# Antibody Fv design against an HTH cro/C1-type domain-containing protein from Sphingobacteriaceae

Target sequence: MAVHQGDIIERVIRRQGHSLTDLAKLTGVNRRSIYNWFLQPKLKPENIIKIGQAIHHDFSVEFPAQFVPEDFIVPEKPAMVKEETFDAWKEKYIDLLERYNLLLRIANGEVQVPAMHLKSENSASDLIAGS

Starting Fv, numbered sequentially along each chain: VH: EVQLQESGPSLVKPSQTLSLTCSVTGDSITDYPWNWIRKFPGNKLEYMGYITFTGLTEYNPSLKSRISITRDTSKNQYYLQLNSVTTEDTATYYCARNDEDSYMQYWGQGTTLTVSS VL: DVLMTQTPLSLPVSLGDQASISCRSSQSLVYSNGNNNLEWYLQKPGQSPKLLIYKATNRLSGVPDRFSGSGSGTDFTLKISRVEAEDLGVYYCFQKRHSPFTFGAGTKLELK

The predicted pose of the binder on its target:
């Protein structure tokens, strides 16, 4: 069974409760284009990167043969921002470190991800009963 | 305007399978996630799961071996099946659709199911 | 599973009172973009649940401005500035940050 990238990406987005209106705005496409991405068993890599950057999710976790964690890090200049935003920077940095630690655990074999070269519909994802 | 309506039996015996239908008018089920939620006696709500337009389903792990959510796009309906019910499955069952921003804005009226021997 | 703890479970009020309902989650509901995936629902007697607040603070169109949501991370509050008879019912918080999505146990807003 082949890995369906659109299904995996949709599951991540749905499990994390993201607004598709916000995702459309952040990726610069309309909502129909996002649904078309979910239907595709293989997406263009640049679109997976756009989605991951928009929702702050490292898809090298799901697609380790295709991506590295650096593909999903949004480059930001260190900026002397207003003091009221300093706590936001701390939170962002901690979140990034937590994501990086997850990636290290995957690289060490502590967390499993679907194989990219074996497209599989019998993955642990919610086996479609009755379909 | 989108309208959802649950239908099915009001009484089921223990160990049987519960089957409910959500009939949708005013929009096609070829878009948005379609959800099932239940409310127990005592007013507790439980999110049961969803099916999307691509056929992707996600279930609450507490129900995983017993629950199935399916759809029939030609009838504009989606379904809940819950196997091996017990009296603890007595609840009011709701179907609901997310809006464009992924929030459950549209709900059916609910249907009350009693599991009793 | 993320545990959602609502307090109080029962809130007796007089019409015109201010009401405040707390919801605490066992895990943070914030994304790195600052959004909190917490929602508030009201279920009036004999009706289906109705969405009031999304992303912790945003009032759905048509919801009166006497409703306000606040909080971030793990601690959230719904306030009603002047309770009206139509506001009576059970209030639920609901998190969509972590699968499976979970509701709080509900807060019954009722007349004294």
């Amino acid at each position: 069974m082949a890995v369906h990238q659109g299904d995996i990406i949709e599951r991540v987005i749905r499990r994390q409760g993201h607004s598709l209106t916000d995702l459309a705005k952040l990726t610069g496409v309309n909502r129909r284009s996002i649904y078309n991405w979910f239907l595709q068993p293989k997406l263009k890599p640049e679109n997976i990167i756009k989605i991951g950057q928009a929702i702050h999710h490292d898809f090298s976790v799901e697609f380790p043969a295709q991506f590295v964690p650096e593909d999903f890090i949004v480059p930001e200049k260190p900026a002397m921002v207003k003091e009221e935003t300093f706590d936001a920077w701390k939170e962002k940095y901690i979140d990034l470190l937590e994501r990086y630690n997850l990636l290290l655990r995957i690289a060490n074999g502590e967390v499993q991800v679907p194989a990219m070269h074996l497209k599989s519909e019998n993955s642990a994802s919610d086996l479609i009963a009755g379909s | 305007e989108v309208q959802l309506q649950e239908s099915g039996p009001s009484l089921v015996k223990p160990s049987q399978t519960l089957s409910l239908t959500c009939s949708v008018t005013g929009d096609s089920i070829t878009d948005y996630p379609w959800n099932w939620i239940r409310k127990f006696p005592g007013n507790k709500l439980e999110y049961m799961g969803y099916i999307t337009f691509t056929g992707l389903t996600e279930y609450n792990p507490s129900l995983k071996s017993r629950i199935s959510i399916t759809r029939d796009t030609s009838k504009n309906q989606y379904y809940l099946q819950l196997n091996s019910v017990t009296t603890e499955d007595t609840a009011t069952y709701y179907c609901a659709r997310n809006d464009e921003d992924s929030y459950m804005q549209y709900w059916g009226q609910g249907t009350t199911l009693t599991v009793s021997s | 599973d993320v545990l959602m703890t609502q307090t109080p479970l029962s809130l007796p009020v007089s019409l015109g009172d201010q009401a405040s309902i707390s919801c605490r989650s066992s895990q943070s509901l914030v994304y790195s973009n600052g959004n909190n995936n917490l929602e508030w629902y009201l279920q009036k007697p004999g009706q289906s649940p109705k969405l009031l607040i999304y992303k912790a603070t945003n009032r759905l169109s048509g919801v009166p401005d006497r409703f306000s949501g606040s909080g971030s991370g793990t601690d959230f509050t719904l306030k009603i500035s002047r309770v009206e008879a139509e506001d009576l019912g059970v209030y639920y918080c609901f998190q969509k940050r972590h699968s499976p999505f979970t509701f709080g146990a509900g807060t019954k807003l009722e007349l004294k």

All structures here, and every gain, loss or tie in binding, are computed rather than measured.

## Step 1: heavy-chain D31V + heavy-chain Y59H + light-chain K96N

After heavy-chain D31V + heavy-chain Y59H + light-chain K96N, the binder is predicted to bind more loosely than the starting design, which stays in place. Heavy-chain D31, in CDR-H1, forms a salt bridge with target R31 and both hydrogen-bonds to and packs against target Y35. Valine can make neither polar interaction. Light-chain K96, in CDR-L3, shares a backbone hydrogen bond with target G17, while heavy-chain Y59 has no consistent contact. The variant cannot be placed reliably on the target. I suspect the loss of the aspartate, but the three mutations cannot be separated.

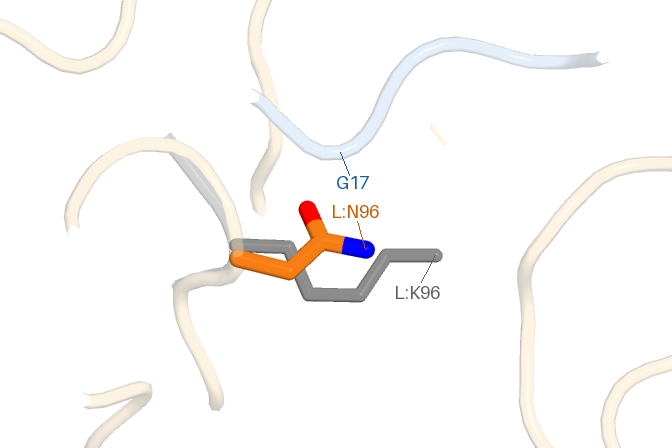
Light-chain K96N near target G17, overlaid on the earlier pose, with the old side chain gray, the new one orange and the target blue. The close-ups each come from a single predicted structure, whose polar contacts are dashed; only those that persist from model to model count as bonds in the text.

## Step 2: heavy-chain F53Y

With heavy-chain F53Y, predicted affinity is about maintained, and the mutation is not kept. The CDR-H2 phenylalanine lies against target Y35 and L39. With tyrosine, the pose shifts and the ring has no persistent partner. A hydroxyl may sit awkwardly on this largely nonpolar patch, though the contacts do not explain why losing the packing costs so little.

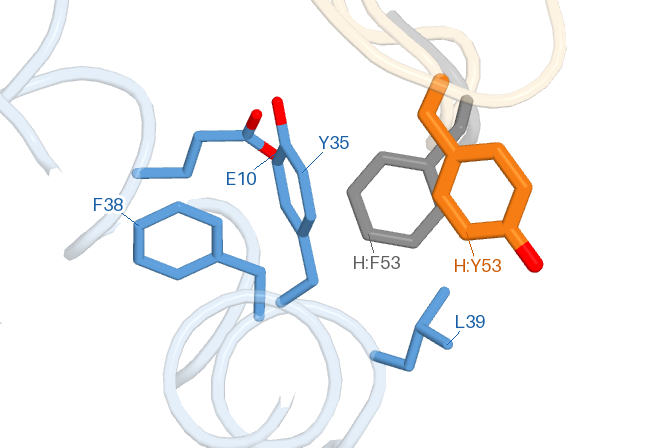
Heavy-chain F53Y with target E10, Y35, F38 and L39.

## Step 3: heavy-chain Y50G

Heavy-chain Y50G is predicted to be a setback for binding and is dropped. This CDR-H2 tyrosine packs against target R14, and an aromatic face is a good partner for arginine's flat, charged guanidinium group. Glycine removes that surface and makes the backbone more flexible. No dependable pose emerges, which suggests that R14 needs something to lean on.

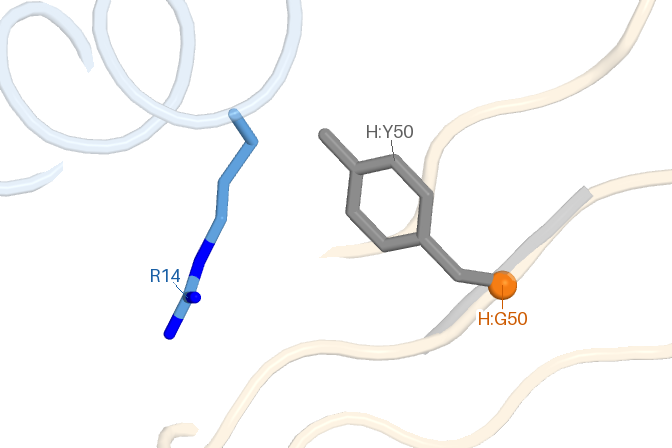
Heavy-chain Y50G beside target R14, overlaid on the earlier pose.

## Step 4: heavy-chain Y32F + heavy-chain L56V + light-chain N33L

The heavy-chain Y32F + heavy-chain L56V + light-chain N33L variant is expected to perform worse than the best design so far, and is set aside. Heavy-chain Y32 rests against target R31, heavy-chain L56 covers target E10 and R11, and light-chain N33 only grazes target H56. The mutations remove a hydroxyl, shorten an aliphatic side chain and turn a polar CDR-L1 residue greasy. Any of these could matter, and with the new pose uncertain I cannot say which does.

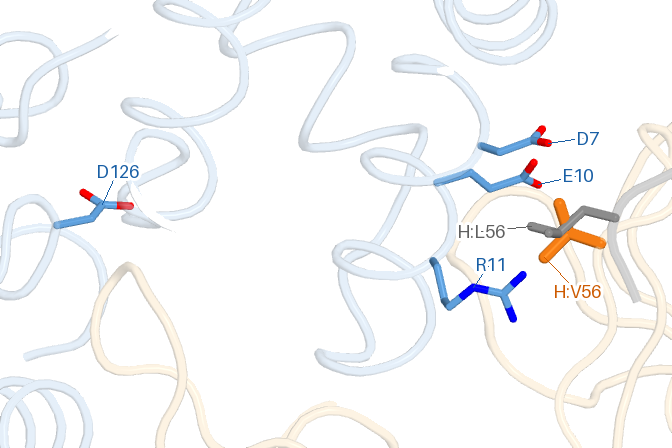
Heavy-chain L56V with target D7, E10, R11 and D126.

## Step 5: light-chain V30L

Light-chain V30L is expected to leave binding much as it is, so it is not adopted here. Neither valine nor leucine holds a contact with the target from this CDR-L1 position, but the pose moves. Light-chain Y31 gains a hydrogen bond to target Q16, and light-chain S32 trades its packing on target H56 for a hydrogen bond to that residue's backbone. These indirect changes seem to cancel out.

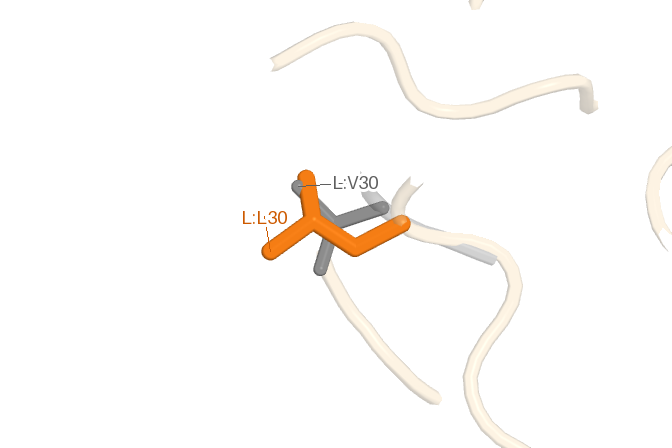
Light-chain V30L, with the old binder overlaid on the new pose and no target residue near enough to draw.

## Step 6: heavy-chain L56D

With heavy-chain L56D, the complex is predicted to form less readily, and the CDR-H2 leucine stays. It packs on target E10 and R11, whose side chains have aliphatic stems beneath their charged tips. Aspartate might look like a partner for R11, but it gives up nonpolar surface and brings negative charge close to E10. The variant finds no convincing pose, so I infer that covering the stems matters more than pairing with the arginine.

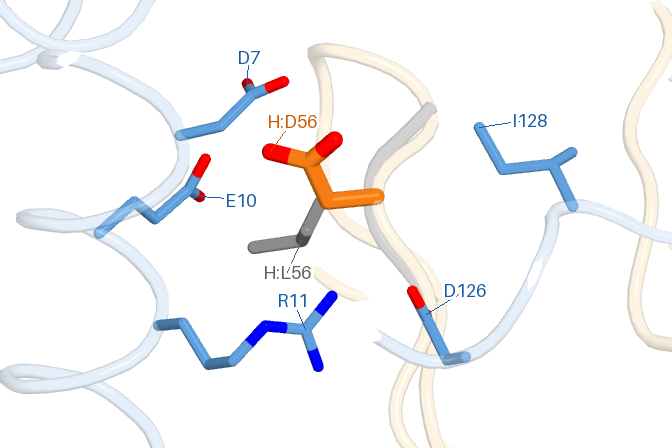
Heavy-chain L56D overlaid on the earlier pose, with target D7, E10, R11, D126 and I128.

## Step 7: heavy-chain T54S + heavy-chain L56Y + heavy-chain D101Y

After heavy-chain T54S + heavy-chain L56Y + heavy-chain D101Y, modelled binding is weaker, and none of the three is retained. Heavy-chain T54 hydrogen-bonds to target E10 and touches target L39, heavy-chain L56 lies over target E10 and R11, and heavy-chain D101, in CDR-H3, hydrogen-bonds to target T21. Serine keeps the hydroxyl, whereas the two tyrosines add considerable bulk at existing contacts. Crowding is plausible, but there is no trustworthy pose in which to check it.

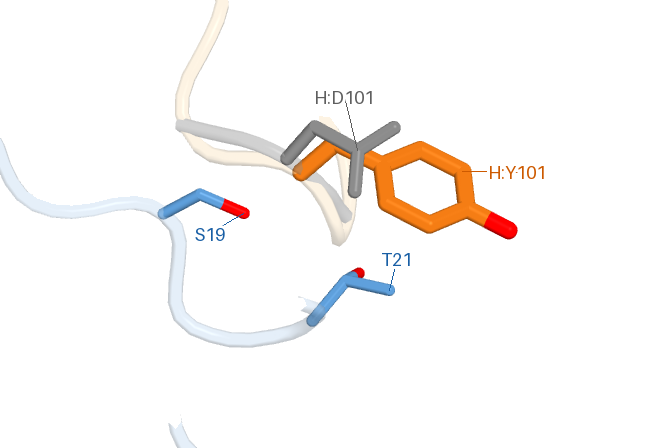
Heavy-chain D101Y near target S19 and T21, overlaid on the earlier pose.

## Step 8: heavy-chain S102N

Following heavy-chain S102N, computed affinity decreases, so the serine remains. From CDR-H3, it hydrogen-bonds to the backbone of target H18, in a loop between helices. A backbone partner has little freedom to adjust, and asparagine holds its polar atoms farther out. The variant has no well-defined pose, perhaps because the bond depends on serine's short reach.

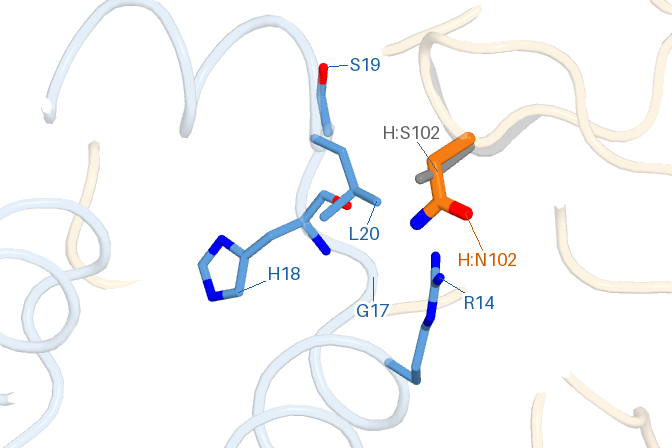
Heavy-chain S102N overlaid on the earlier pose, with target R14, G17, H18, S19 and L20.

## Step 9: heavy-chain Y32K + heavy-chain Y50K + light-chain R97W

Heavy-chain Y32K + heavy-chain Y50K + light-chain R97W is a predicted loss relative to the best design so far and goes no further. The two heavy-chain tyrosines pack against target R31 and R14, respectively, so each lysine replaces a ring with a positive charge beside an arginine. Light-chain R97 only brushes target R15 and Q16. Repulsion is a reasonable guess, although the pose is unresolved and the tryptophan could also contribute.

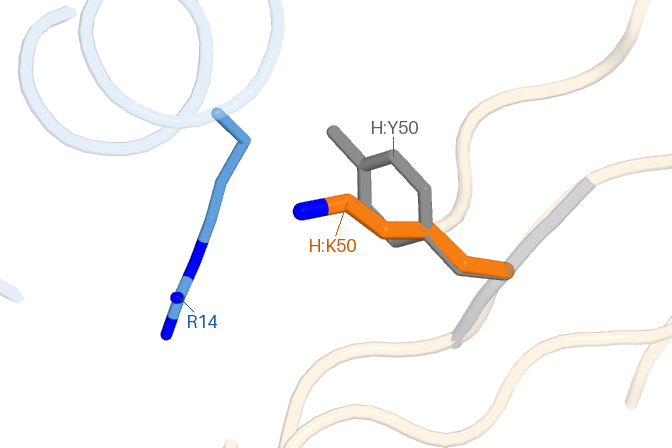
Heavy-chain Y50K beside target R14, overlaid on the earlier pose.

## Step 10: heavy-chain Y50W

The heavy-chain Y50W variant is modelled to bind better and becomes the best design so far. Tryptophan packs against target R14 as tyrosine did, and heavy-chain L56 now also reaches target D7. The indole offers a broader, electron-rich face, well suited to a cation–π interaction. Taken with the glycine and lysine variants, this suggests that R14 favors a large aromatic neighbor.

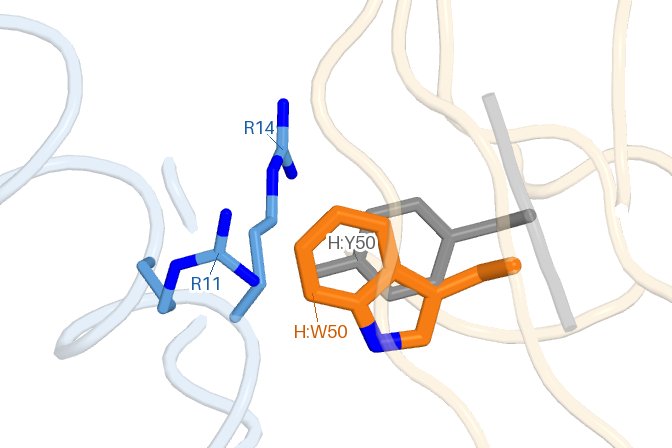
Heavy-chain Y50W with target R11 and R14.

## Step 11: heavy-chain E100M

Heavy-chain E100M is expected to compromise binding, and this variant is discarded. The CDR-H3 glutamate packs against target R31. Methionine has a similar reach but no negative charge, and the variant cannot be positioned with confidence. Losing an attraction to the arginine may hurt in these surroundings, though no salt bridge is modelled there to begin with.

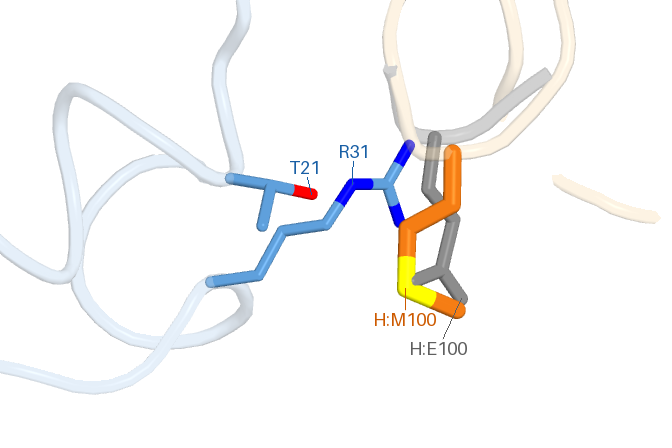
Heavy-chain E100M near target T21 and R31, overlaid on the earlier pose.

## Step 12: heavy-chain P33Y + heavy-chain E100M + light-chain V30L

With heavy-chain P33Y + heavy-chain E100M + light-chain V30L, the complex is expected to form more readily, and all three are carried forward. In CDR-H1, heavy-chain P33 touched only target R14, whereas the tyrosine spans target E10, R14 and L20. The pose shifts, and heavy-chain M100 packs on target L20 as well as R31, while its backbone hydrogen-bonds to the backbone at target L20 and T21. Heavy-chain Y32 and N35 gain hydrogen bonds to target R31 and R14, respectively. Light-chain L30 remains out of contact.

The methionine was unfavorable alone and the leucine was neutral in step 5, so context matters. The tyrosine may reseat the binder so that methionine can use the nonpolar surface of L20, but P33Y is never tested by itself, and the credit belongs to the combination.

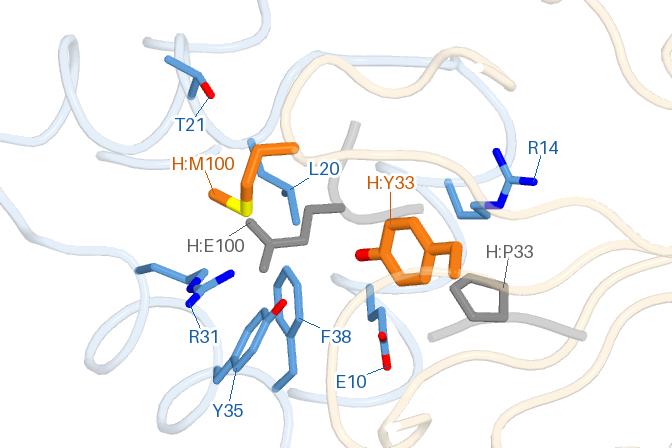
Heavy-chain P33Y + E100M with target E10, R14, L20, T21, R31, Y35 and F38.

## Step 13: heavy-chain T52S

After heavy-chain T52S, the binder is predicted to bind more tightly, and the serine is kept. This CDR-H2 position retains its hydrogen bond to target E10 but no longer packs against it. Heavy-chain Y33 gains its own hydrogen bond to E10 while losing touch with target L20, and heavy-chain E58 now packs on target R11. Farther away, light-chain S32 loses a backbone hydrogen bond with target H56. My reading is that removing the methyl gives the tyrosine and glutamate room to meet.

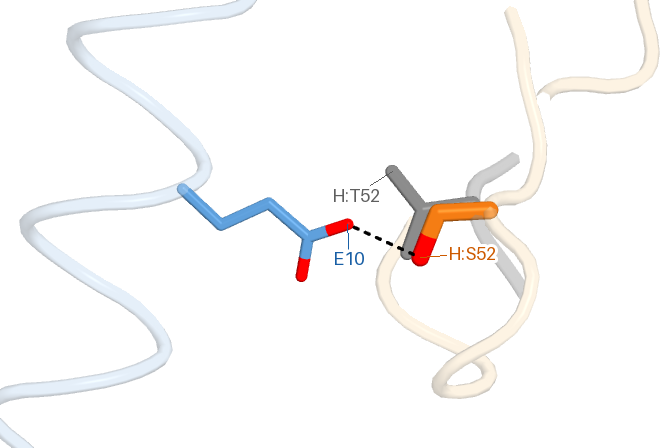
Heavy-chain T52S with target E10.

## Step 14: heavy-chain T54S + light-chain Y31H

Following heavy-chain T54S + light-chain Y31H, predicted affinity increases, making this the best design so far. Heavy-chain S54 only skims target E10 and L39, giving up threonine's hydrogen bond and packing, while heavy-chain F53 picks up contact with L39. In CDR-L1, light-chain H31 keeps tyrosine's hydrogen bond to target Q16 and its packing on target Q16, H18 and H56. It loses the packing on target I55 and the bonds to the backbone of I55 and H56.

Light-chain S32 swaps its side-chain hydrogen bond to target H56 for a backbone one, and heavy-chain E58 stops packing on target R11. Contacts are mostly lost, so they do not explain the gain, and neither mutation is isolated. T54S is at least acceptable here, which it could not show in the company it had in step 7.

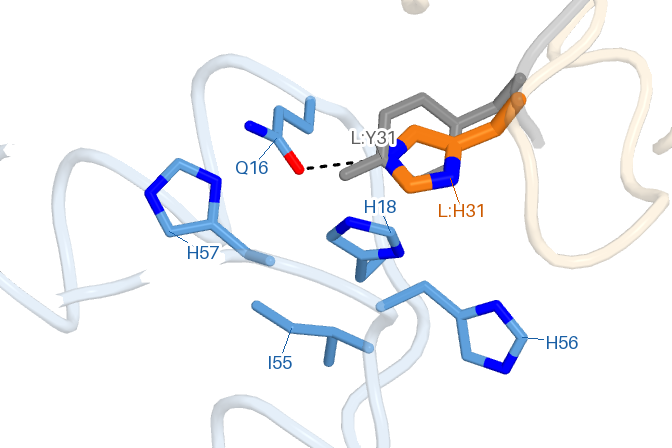
Light-chain Y31H with target Q16, H18, I55, H56 and H57.

## Step 15: heavy-chain S52Y + heavy-chain L56V

Heavy-chain S52Y + L56V is predicted to be a large setback for binding, and neither mutation is kept. By now heavy-chain S52 makes only glancing contact with target E10, while heavy-chain L56 covers target D7, E10 and R11. No credible pose is found. A tyrosine probably crowds a site where serine did better than threonine, and valine may be too short to cover the helix, though their shares of the loss are unknown.

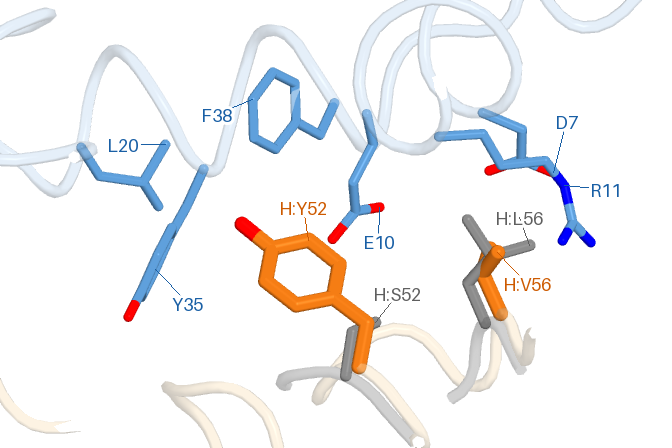
Heavy-chain S52Y + L56V overlaid on the earlier pose, with target D7, E10, R11, L20, Y35 and F38.

## The final design and what the target wants

The best design overall comes from step 14 and carries heavy-chain P33Y + Y50W + T52S + T54S + E100M and light-chain V30L + Y31H. It is predicted to bind far better than the starting Fv, with a confidently modelled interface.

Final sequence: VH: EVQLQESGPSLVKPSQTLSLTCSVTGDSITDYYWNWIRKFPGNKLEYMGWISFSGLTEYNPSLKSRISITRDTSKNQYYLQLNSVTTEDTATYYCARNDMDSYMQYWGQGTTLTVSS VL: DVLMTQTPLSLPVSLGDQASISCRSSQSLLHSNGNNNLEWYLQKPGQSPKLLIYKATNRLSGVPDRFSGSGSGTDFTLKISRVEAEDLGVYYCFQKRHSPFTFGAGTKLELK

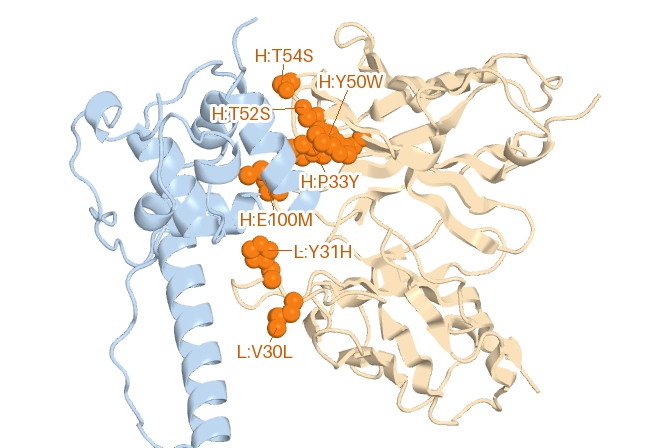
The final complex, with the target pale blue, the binder pale orange and the side chains that differ from the start as orange spheres.

The predictions favor building around target R14, with tryptophan at heavy-chain 50, tyrosine at heavy-chain 33, and hydrogen bonds from heavy-chain N35, Y47 and N98. Along the same target helix, they favor a small serine at heavy-chain 52 and leucine at heavy-chain 56, where every variant carrying a replacement fares worse. Heavy-chain E58, never varied, supplies salt bridges to target R11 and R15.

Target R31 and Y35 are met by an acid and an aromatic ring, heavy-chain D31 and Y32, with heavy-chain F53 on the adjoining nonpolar patch. Methionine at heavy-chain 100 suits target L20, but is favored only alongside the other step 12 mutations. Around the target's G17–S19 loop, the model prefers compact polar groups such as heavy-chain D101 and S102. Light-chain H31 sits among target Q16, H18 and H56, and light-chain K55 pairs with target D22.

The predictions argue against stripping the ring from heavy-chain 50, putting an acid at heavy-chain 56 or lengthening heavy-chain 102. More tentatively, since the evidence comes from combined mutations, they disfavor lysines facing the target's arginines, losing the acid at heavy-chain 31, and bulky rings at heavy-chain 52 or 101.